Mutating a minibinder against a Clostridium protein

The target is ABC-three component system middle component 8, from Clostridium.

Target sequence: MIRPHKYLDIDSCVLRIASLILKEMIDSKIISYAELYNKIYKIVGQNIEYTFLPSLNFIYLLGKIEYHEENDMLELLL

Starting minibinder: NKMSEETLMRYVDIAPRMLGLIALILRPYLSAKKVIKVIEESEEKAIERLNEIIEENGLEDYREEVNARIEEGAEIHIAEVLEEEEEEEEEESQ

This is the structural model for those sequences.
């Protein structure tokens, strides 16, 4: 299976979306999942369906975001 | 529901780059020392979580490579932050 250009494009989009998430959360230390998604969507101006959650998962992997199930909020952890 | 080795290695390919991204984005807001601490904490958490994924999915053969990749990424980006701090200190003292 060959994936070089599509795989690279997807990875670059994930890193870009992750940077936008982090920049937004510097300002909004706590923000709902839906509000964050909509803010990033408005900045990108196109479908982020396949990149938003993976980008968020990488920030979670690094321990820099916490998800609060009780109110569907994301918190930046520095 | 089981994570494949392909998916694990995608995380491992991207996670070191994410360490650099975090450093880049946080540097205007935090001292170099604080950014380095964030990189070190992120490295520790990434290793912890990736090792849990490895254990849960029977991917033990990948543990050493995964840990080495994350550790190398952290080392590289910490060095970059230290180099930037040295350059900034020299400029301020001139």
């Amino acid at each position: 299976m060959i994936r070089p250009h599509k795989y690279l494009d997807i990875d670059s989009c994930v890193l870009r979306i992750a940077s936008l998430i982090l920049k937004e959360m510097i300002d909004s230390k706590i923000i709902s999942y839906a509000e964050l998604y909509n803010k990033i969507y408005k900045i990108v101006g196109q479908n982020i369906e396949y990149t938003f959650l993976p980008s968020l998962n990488f920030i979670y992997l690094l321990g820099k975001i916490e998800y609060h199930e009780e109110n569907d909020m994301l918190e930046l952890l520095l | 529901n089981k994570m494949s080795e392909e998916t694990l290695m995608r995380y491992v390919d991207i996670a070191p780059r994410m360490l650099g991204l975090i450093a880049l984005i946080l540097r205007p807001y935090l001292s170099a020392k604080k950014v380095i601490k964030v990189i070190e904490e992120s490295e520790e958490k990434a290793i912890e979580r990736l090792n849990e994924i490895i254990e849960e999915n029977g991917l033990e053969d990948y543990r050493e490579e995964v840990n080495a990749r994350i550790e190398e990424g952290a080392e590289i980006h910490i060095a970059e932050v230290l180099e930037e701090e040295e350059e900034e200190e020299e400029e301020e003292s001139q």

All structures and outcomes here are computed predictions, untested by experiment.

The first step, L50N, ranks far lower than the starting design. Leu50, in the binder's second helix, rests against the target's Leu61. With asparagine there, the binder can no longer be placed on the target with confidence. A polar amide is probably a poor partner for that greasy side chain. The starting design remains the baseline, the best design so far and the one each new step builds on.

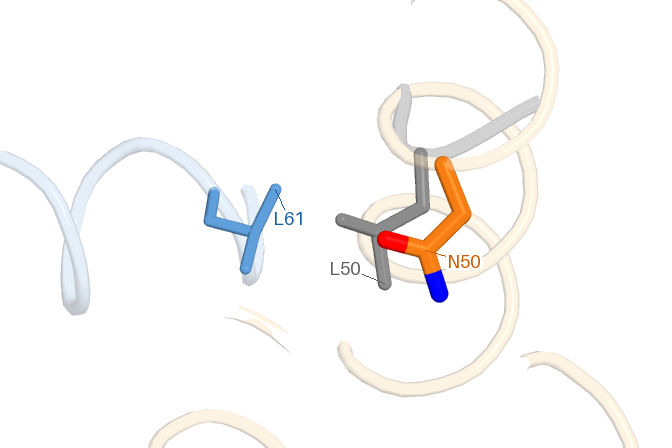
L50N beside target Leu61, with the variant laid onto the earlier design's pose, the old side chain in gray, the new one in orange and the target in blue. In every panel, a dashed line is a polar contact in that particular model; the text goes by what most predictions agree on, which may be fewer bonds.

Next door, R49K ranks lower than the baseline. The binder's Arg49 lies against target Tyr60 and Leu61 and hydrogen bonds to the Tyr60 backbone. Lysine keeps the charge and the packing, but bonds to the tyrosine's side chain instead. Positive charge alone seems insufficient, and arginine's reach to the backbone may be what matters.

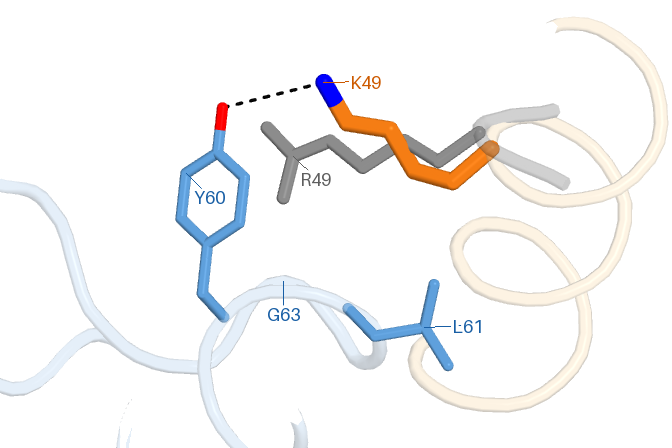
R49K with target Tyr60, Leu61 and Gly63.

Y11I, in the first helix, ranks higher and becomes the baseline. Both tyrosine and isoleucine pack against the target's Phe58, and elsewhere the binder's Ser42 gains a hydrogen bond to the backbone of target Leu62. Perhaps the smaller, wholly nonpolar side chain lets the helices settle more comfortably on the target.

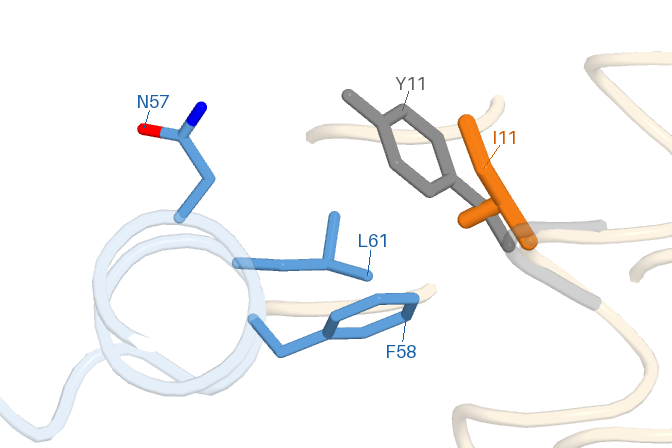
Y11I with target Asn57, Phe58 and Leu61.

R10Q leaves the ranking about where it was and is not kept. Arg10, in the binder's first helix, forms a salt bridge with target Asp11, whereas the neutral glutamine finds no lasting partner. That charge pair apparently adds little.

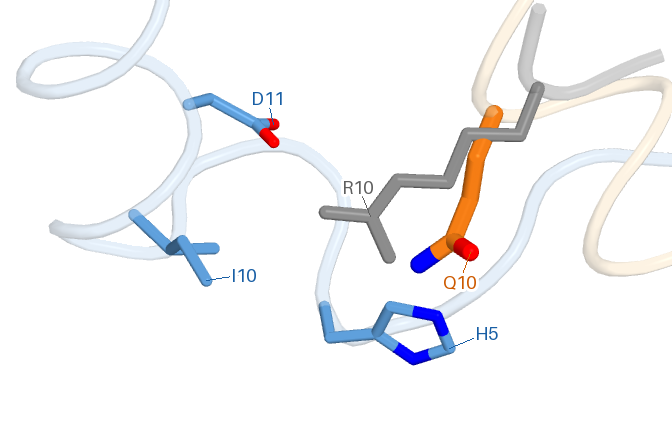
R10Q near target His5, Ile10 and Asp11.

With Y29E, farther along the same helix, the design ranks lower. Glutamate still touches the target's Ile26, as tyrosine does. The likely cost is in the quality of the contact, since an aromatic ring covers a hydrophobic side chain better than a charged group that prefers water.

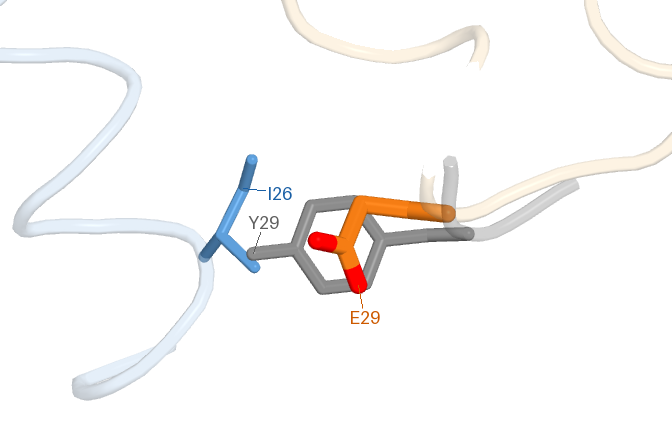
Y29E beside target Ile26.

The next step pairs I22F with E41W and ranks far lower. In the binder's first helix, Ile22 touches target Leu62, and phenylalanine also reaches Ala18, Leu22 and Ile59. In the second helix, tryptophan replaces Glu41's salt bridge to target Lys64 with a hydrogen bond to the Gly63 backbone. Nearby contacts shuffle: binder Leu26 and Ser42 gain partners, while Leu21 loses target Ala18 and Lys45 loses target Leu62. Added bulk or the missing salt bridge could be responsible, but the two mutations cannot be judged separately.

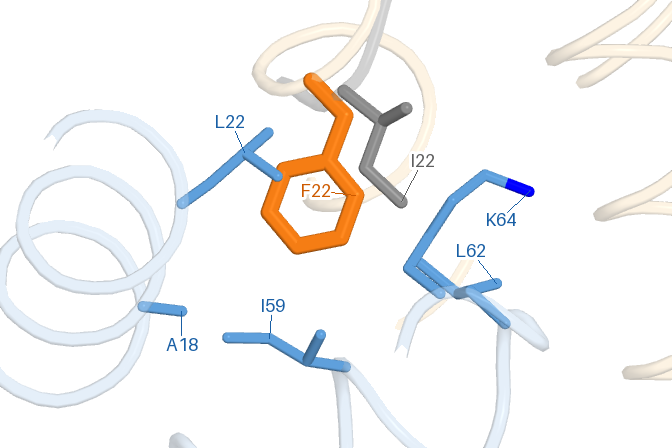
I22F among target Ala18, Leu22, Ile59, Leu62 and Lys64.

R17A and R49V together also rank far lower, and the complex has no reliable predicted arrangement. In the baseline, the binder's Arg17 leans on target Leu15 from the first helix, while Arg49 holds Tyr60 and Leu61. Both replacements are much shorter, and neither side chain can form a hydrogen bond. The R49K result makes position 49 a suspect, though R17A may contribute.

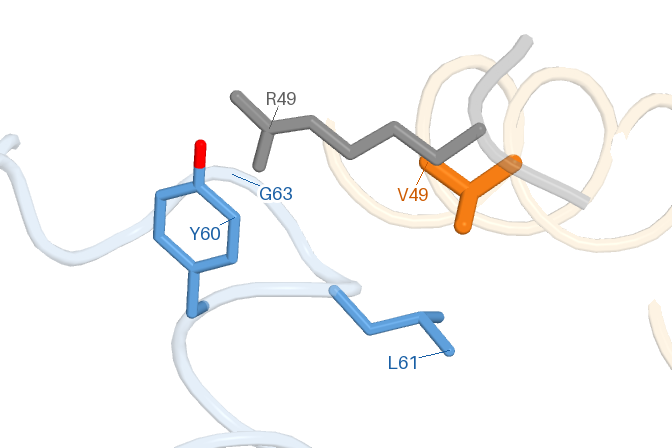
R49V with target Tyr60, Leu61 and Gly63.

L50I ranks lower. Isoleucine keeps the contact with target Leu61, but the binder's Ser42 loses its hydrogen bond to the Leu62 backbone. Leucine and isoleucine are equal in size and both hydrophobic, so shape is the probable cause: branching closer to the backbone may shift how the second helix sits.

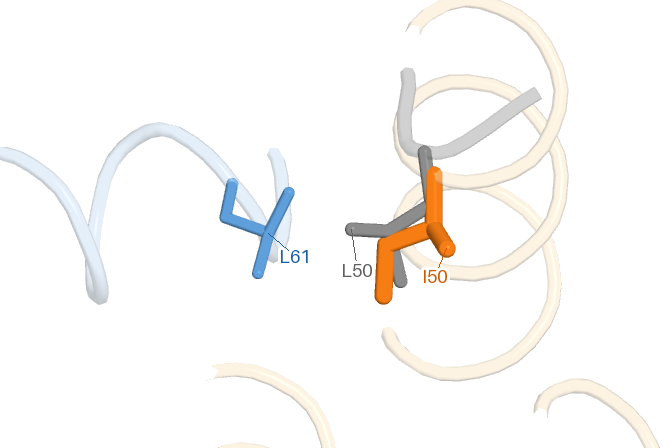
L50I beside target Leu61.

L21V moves the design higher in the ranking and joins Y11I in the baseline. From the binder's first helix, Leu21 contacts target Leu15, Ala18 and Ser19. The shorter valine keeps Leu15 and Ser19 and lets go of Ala18. Leucine may be a little crowded here, although the contacts alone do not explain the gain.

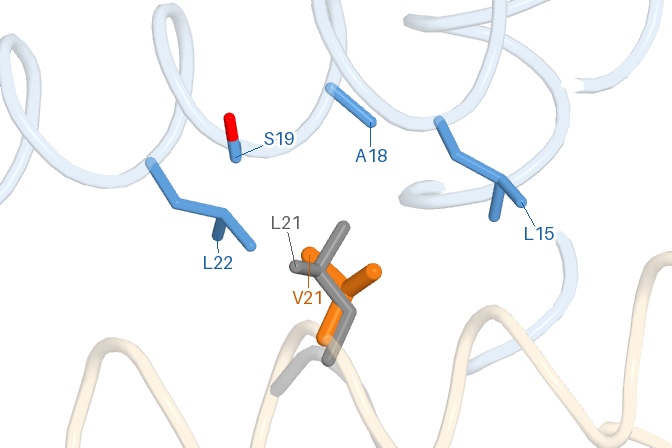
L21V with target Leu15, Ala18, Ser19 and Leu22.

Combining Y29R and R49E sends the design far lower. Arginine at binder position 29 still meets target Ile26. Arg49, which in this baseline hydrogen bonds to both the backbone and the side chain of target Tyr60, gives way to a glutamate that touches only Leu61. The Ser42 hydrogen bond goes too. Glutamate cannot donate hydrogen bonds as arginine does, which plausibly accounts for part of the drop, though losing the ring at 29 may also hurt.

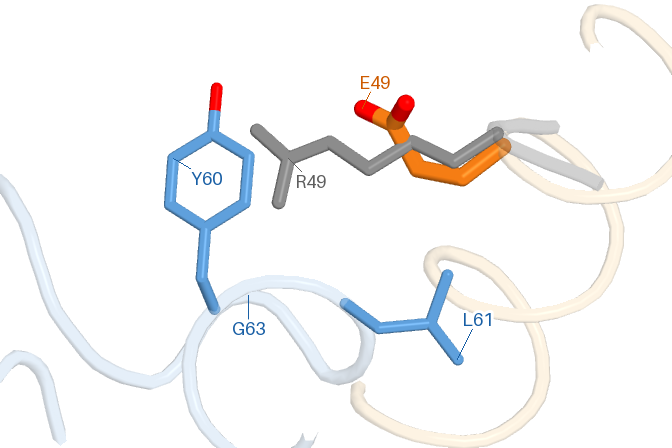
R49E with target Tyr60, Leu61 and Gly63.

R10Y with R49L likewise ranks far lower. Tyrosine at binder position 10 trades the salt bridge with target Asp11 for a hydrogen bond and reaches Phe58, which binder Ala15 now touches as well. Leucine at 49 keeps target Leu61 but loses Tyr60 entirely. That loss is the likelier problem, given the earlier changes at 49, but the pairing hides what tyrosine would do alone.

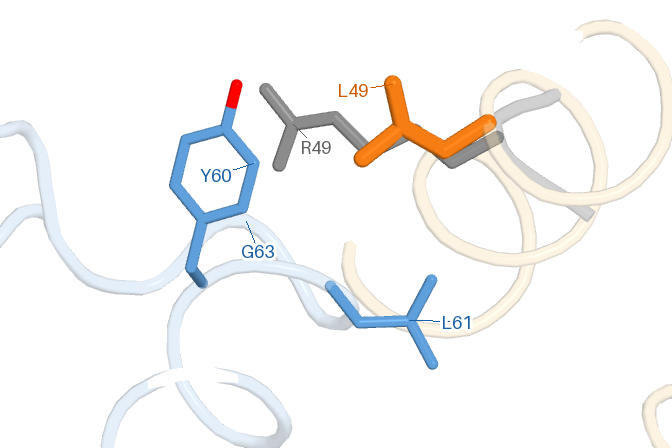
R49L with target Tyr60, Leu61 and Gly63.

After L19P, the design ranks far lower. The binder's Leu19 sits against target Leu62, and with proline no dependable binding position emerges. Proline lacks the backbone NH that a helix uses for its own hydrogen bonds, so it probably distorts the first helix as well as removing a hydrophobic contact.

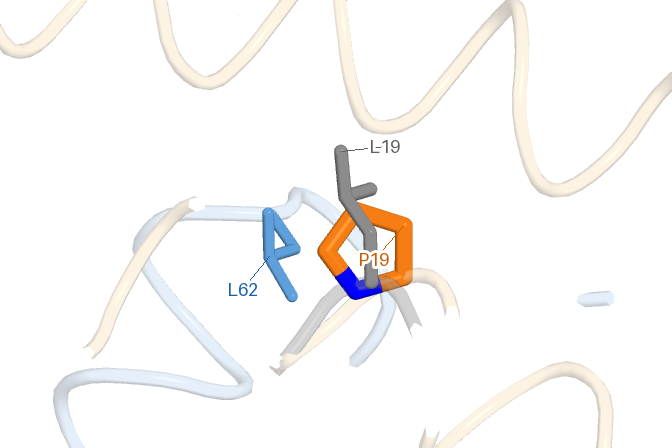
L19P beside target Leu62.

S42T, in the second helix, ranks far lower too. Ser42 nestles against target Leu62 and hydrogen bonds to its backbone. Threonine still touches Leu62, but now contacts target Lys64 and makes its hydrogen bond there. Meanwhile, binder Leu19 and Ile22 come away from Leu62, and binder Leu26 from target Ile26. The spot seems so tight that an extra methyl group pries neighboring contacts apart.

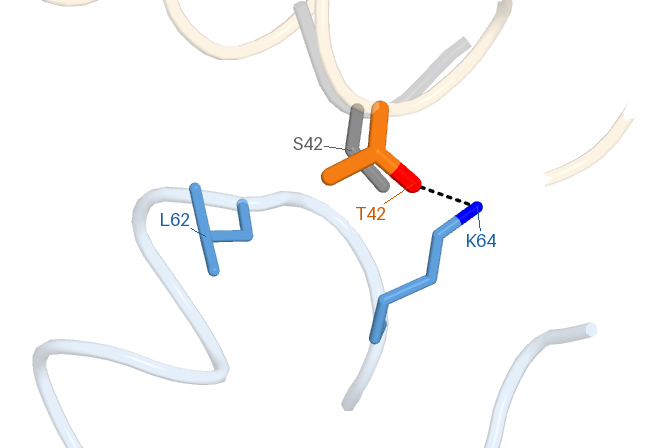
S42T with target Leu62 and Lys64.

The step that makes R10W and A46G ranks higher, and both mutations enter the baseline. Tryptophan exchanges the salt bridge to target Asp11 for a hydrogen bond and packs against Phe58, which binder Ala15 also comes to touch. Position 46, in the second helix, only grazes target Leu61 and Leu62 as either alanine or glycine. A ring carrying a hydrogen bond donor looks well suited to a site between an acid and a phenylalanine. Still, neither mutation is tested alone, so the credit belongs to the pair.

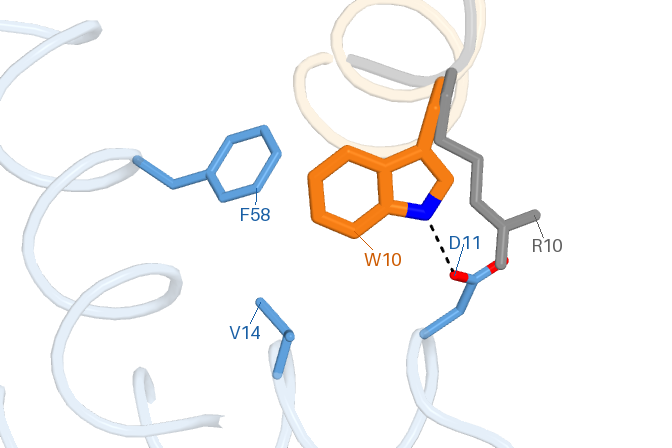
R10W with target Asp11, Val14 and Phe58.

Tried again on this baseline, L50N ranks lower. Asparagine only brushes target Leu61 where leucine packs against it, and the binder's Ser42 loses its bond to the Leu62 backbone. The penalty is smaller than in the first step, possibly because the mutations kept since then help hold the binder in place.

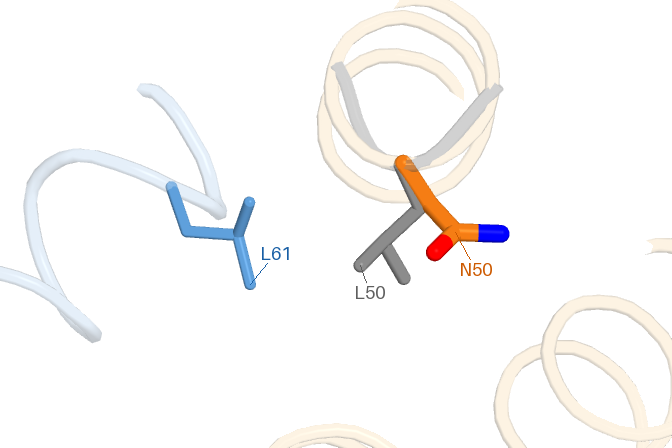
L50N beside target Leu61.

I25V ranks about level with the baseline, so isoleucine stays. At this first-helix position, both side chains contact target Ser19, Leu22 and Lys23, suggesting that the extra carbon is dispensable. The binder's Ser42 hydrogen bond disappears here without evident cost, a reason not to lean on that bond alone to explain other steps.

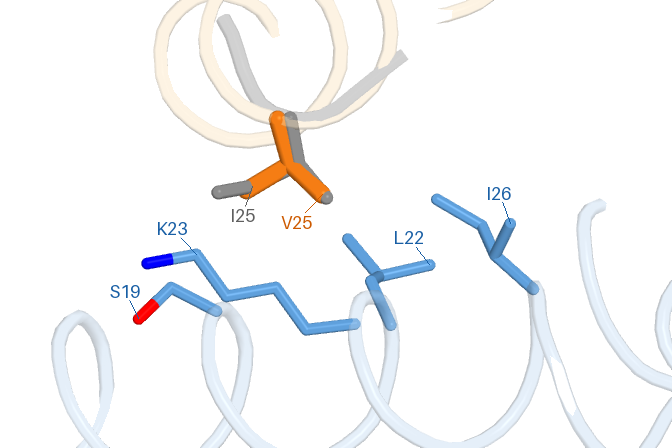
I25V with target Ser19, Leu22, Lys23 and Ile26.

Together, I22Q and R49K rank far lower, leaving the binder's placement uncertain. Glutamine puts a polar amide where binder Ile22 meets target Leu62, and lysine replaces the arginine that grips target Tyr60. R49K alone costs less on the starting design, which hints that I22Q adds harm, although the baselines differ.

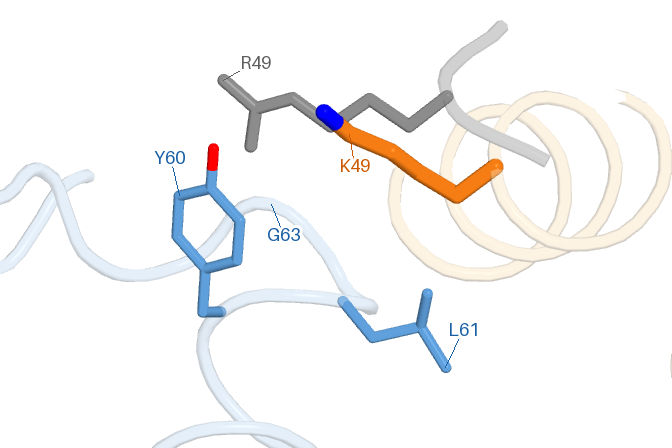
R49K with target Tyr60, Leu61 and Gly63.

The best design overall carries R10W, Y11I, L21V and A46G. It ranks far higher than the starting design, and its interface is predicted with confidence.

Final sequence: NKMSEETLMWIVDIAPRMLGVIALILRPYLSAKKVIKVIEESEEKGIERLNEIIEENGLEDYREEVNARIEEGAEIHIAEVLEEEEEEEEEESQ

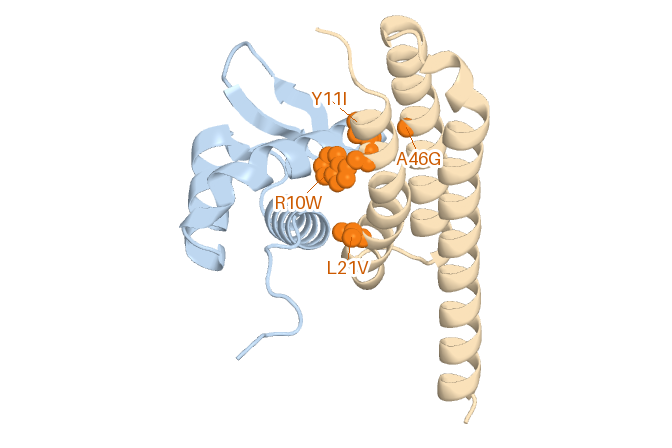
The whole final complex, with the target in pale blue, the binder in pale orange and the side chains that differ from the start as orange spheres.

For this target, the predictions favor two helices covering a mostly hydrophobic surface. On the binder's first helix, Trp10, Ile11, Ile14 and Ala15 gather around target Phe58. Met18 spans target Leu15, Ala18, Phe58 and Leu62, while Leu19 and Ile22 add to the cover on Leu62. Farther along, binder Ile25 meets target Leu22, and Leu26 and Tyr29 meet target Ile26. Compact nonpolar side chains do well, with isoleucine preferred at 11, valine at 21 and either at 25. Tyrosine beats glutamate at 29, and tryptophan at 10 is favored in company with glycine at 46.

On the second helix, the predictions favor a small serine at 42 against target Leu62, leucine at 50 against target Leu61, and arginine at 49 to hydrogen bond with the Tyr60 backbone. Every variant lacking that arginine ranks lower, though only lysine is tried alone. The salt bridge from binder Glu41 to target Lys64 remains, but its separate value is unknown.

The changes to avoid, as modelled, are polar side chains in place of hydrophobic contacts, proline within the first helix, branching next to the backbone at 42 or 50, and large aromatics at 22 and 41 together. Predicted binding here seems to depend more on how well each side chain fits than on how many target residues it touches.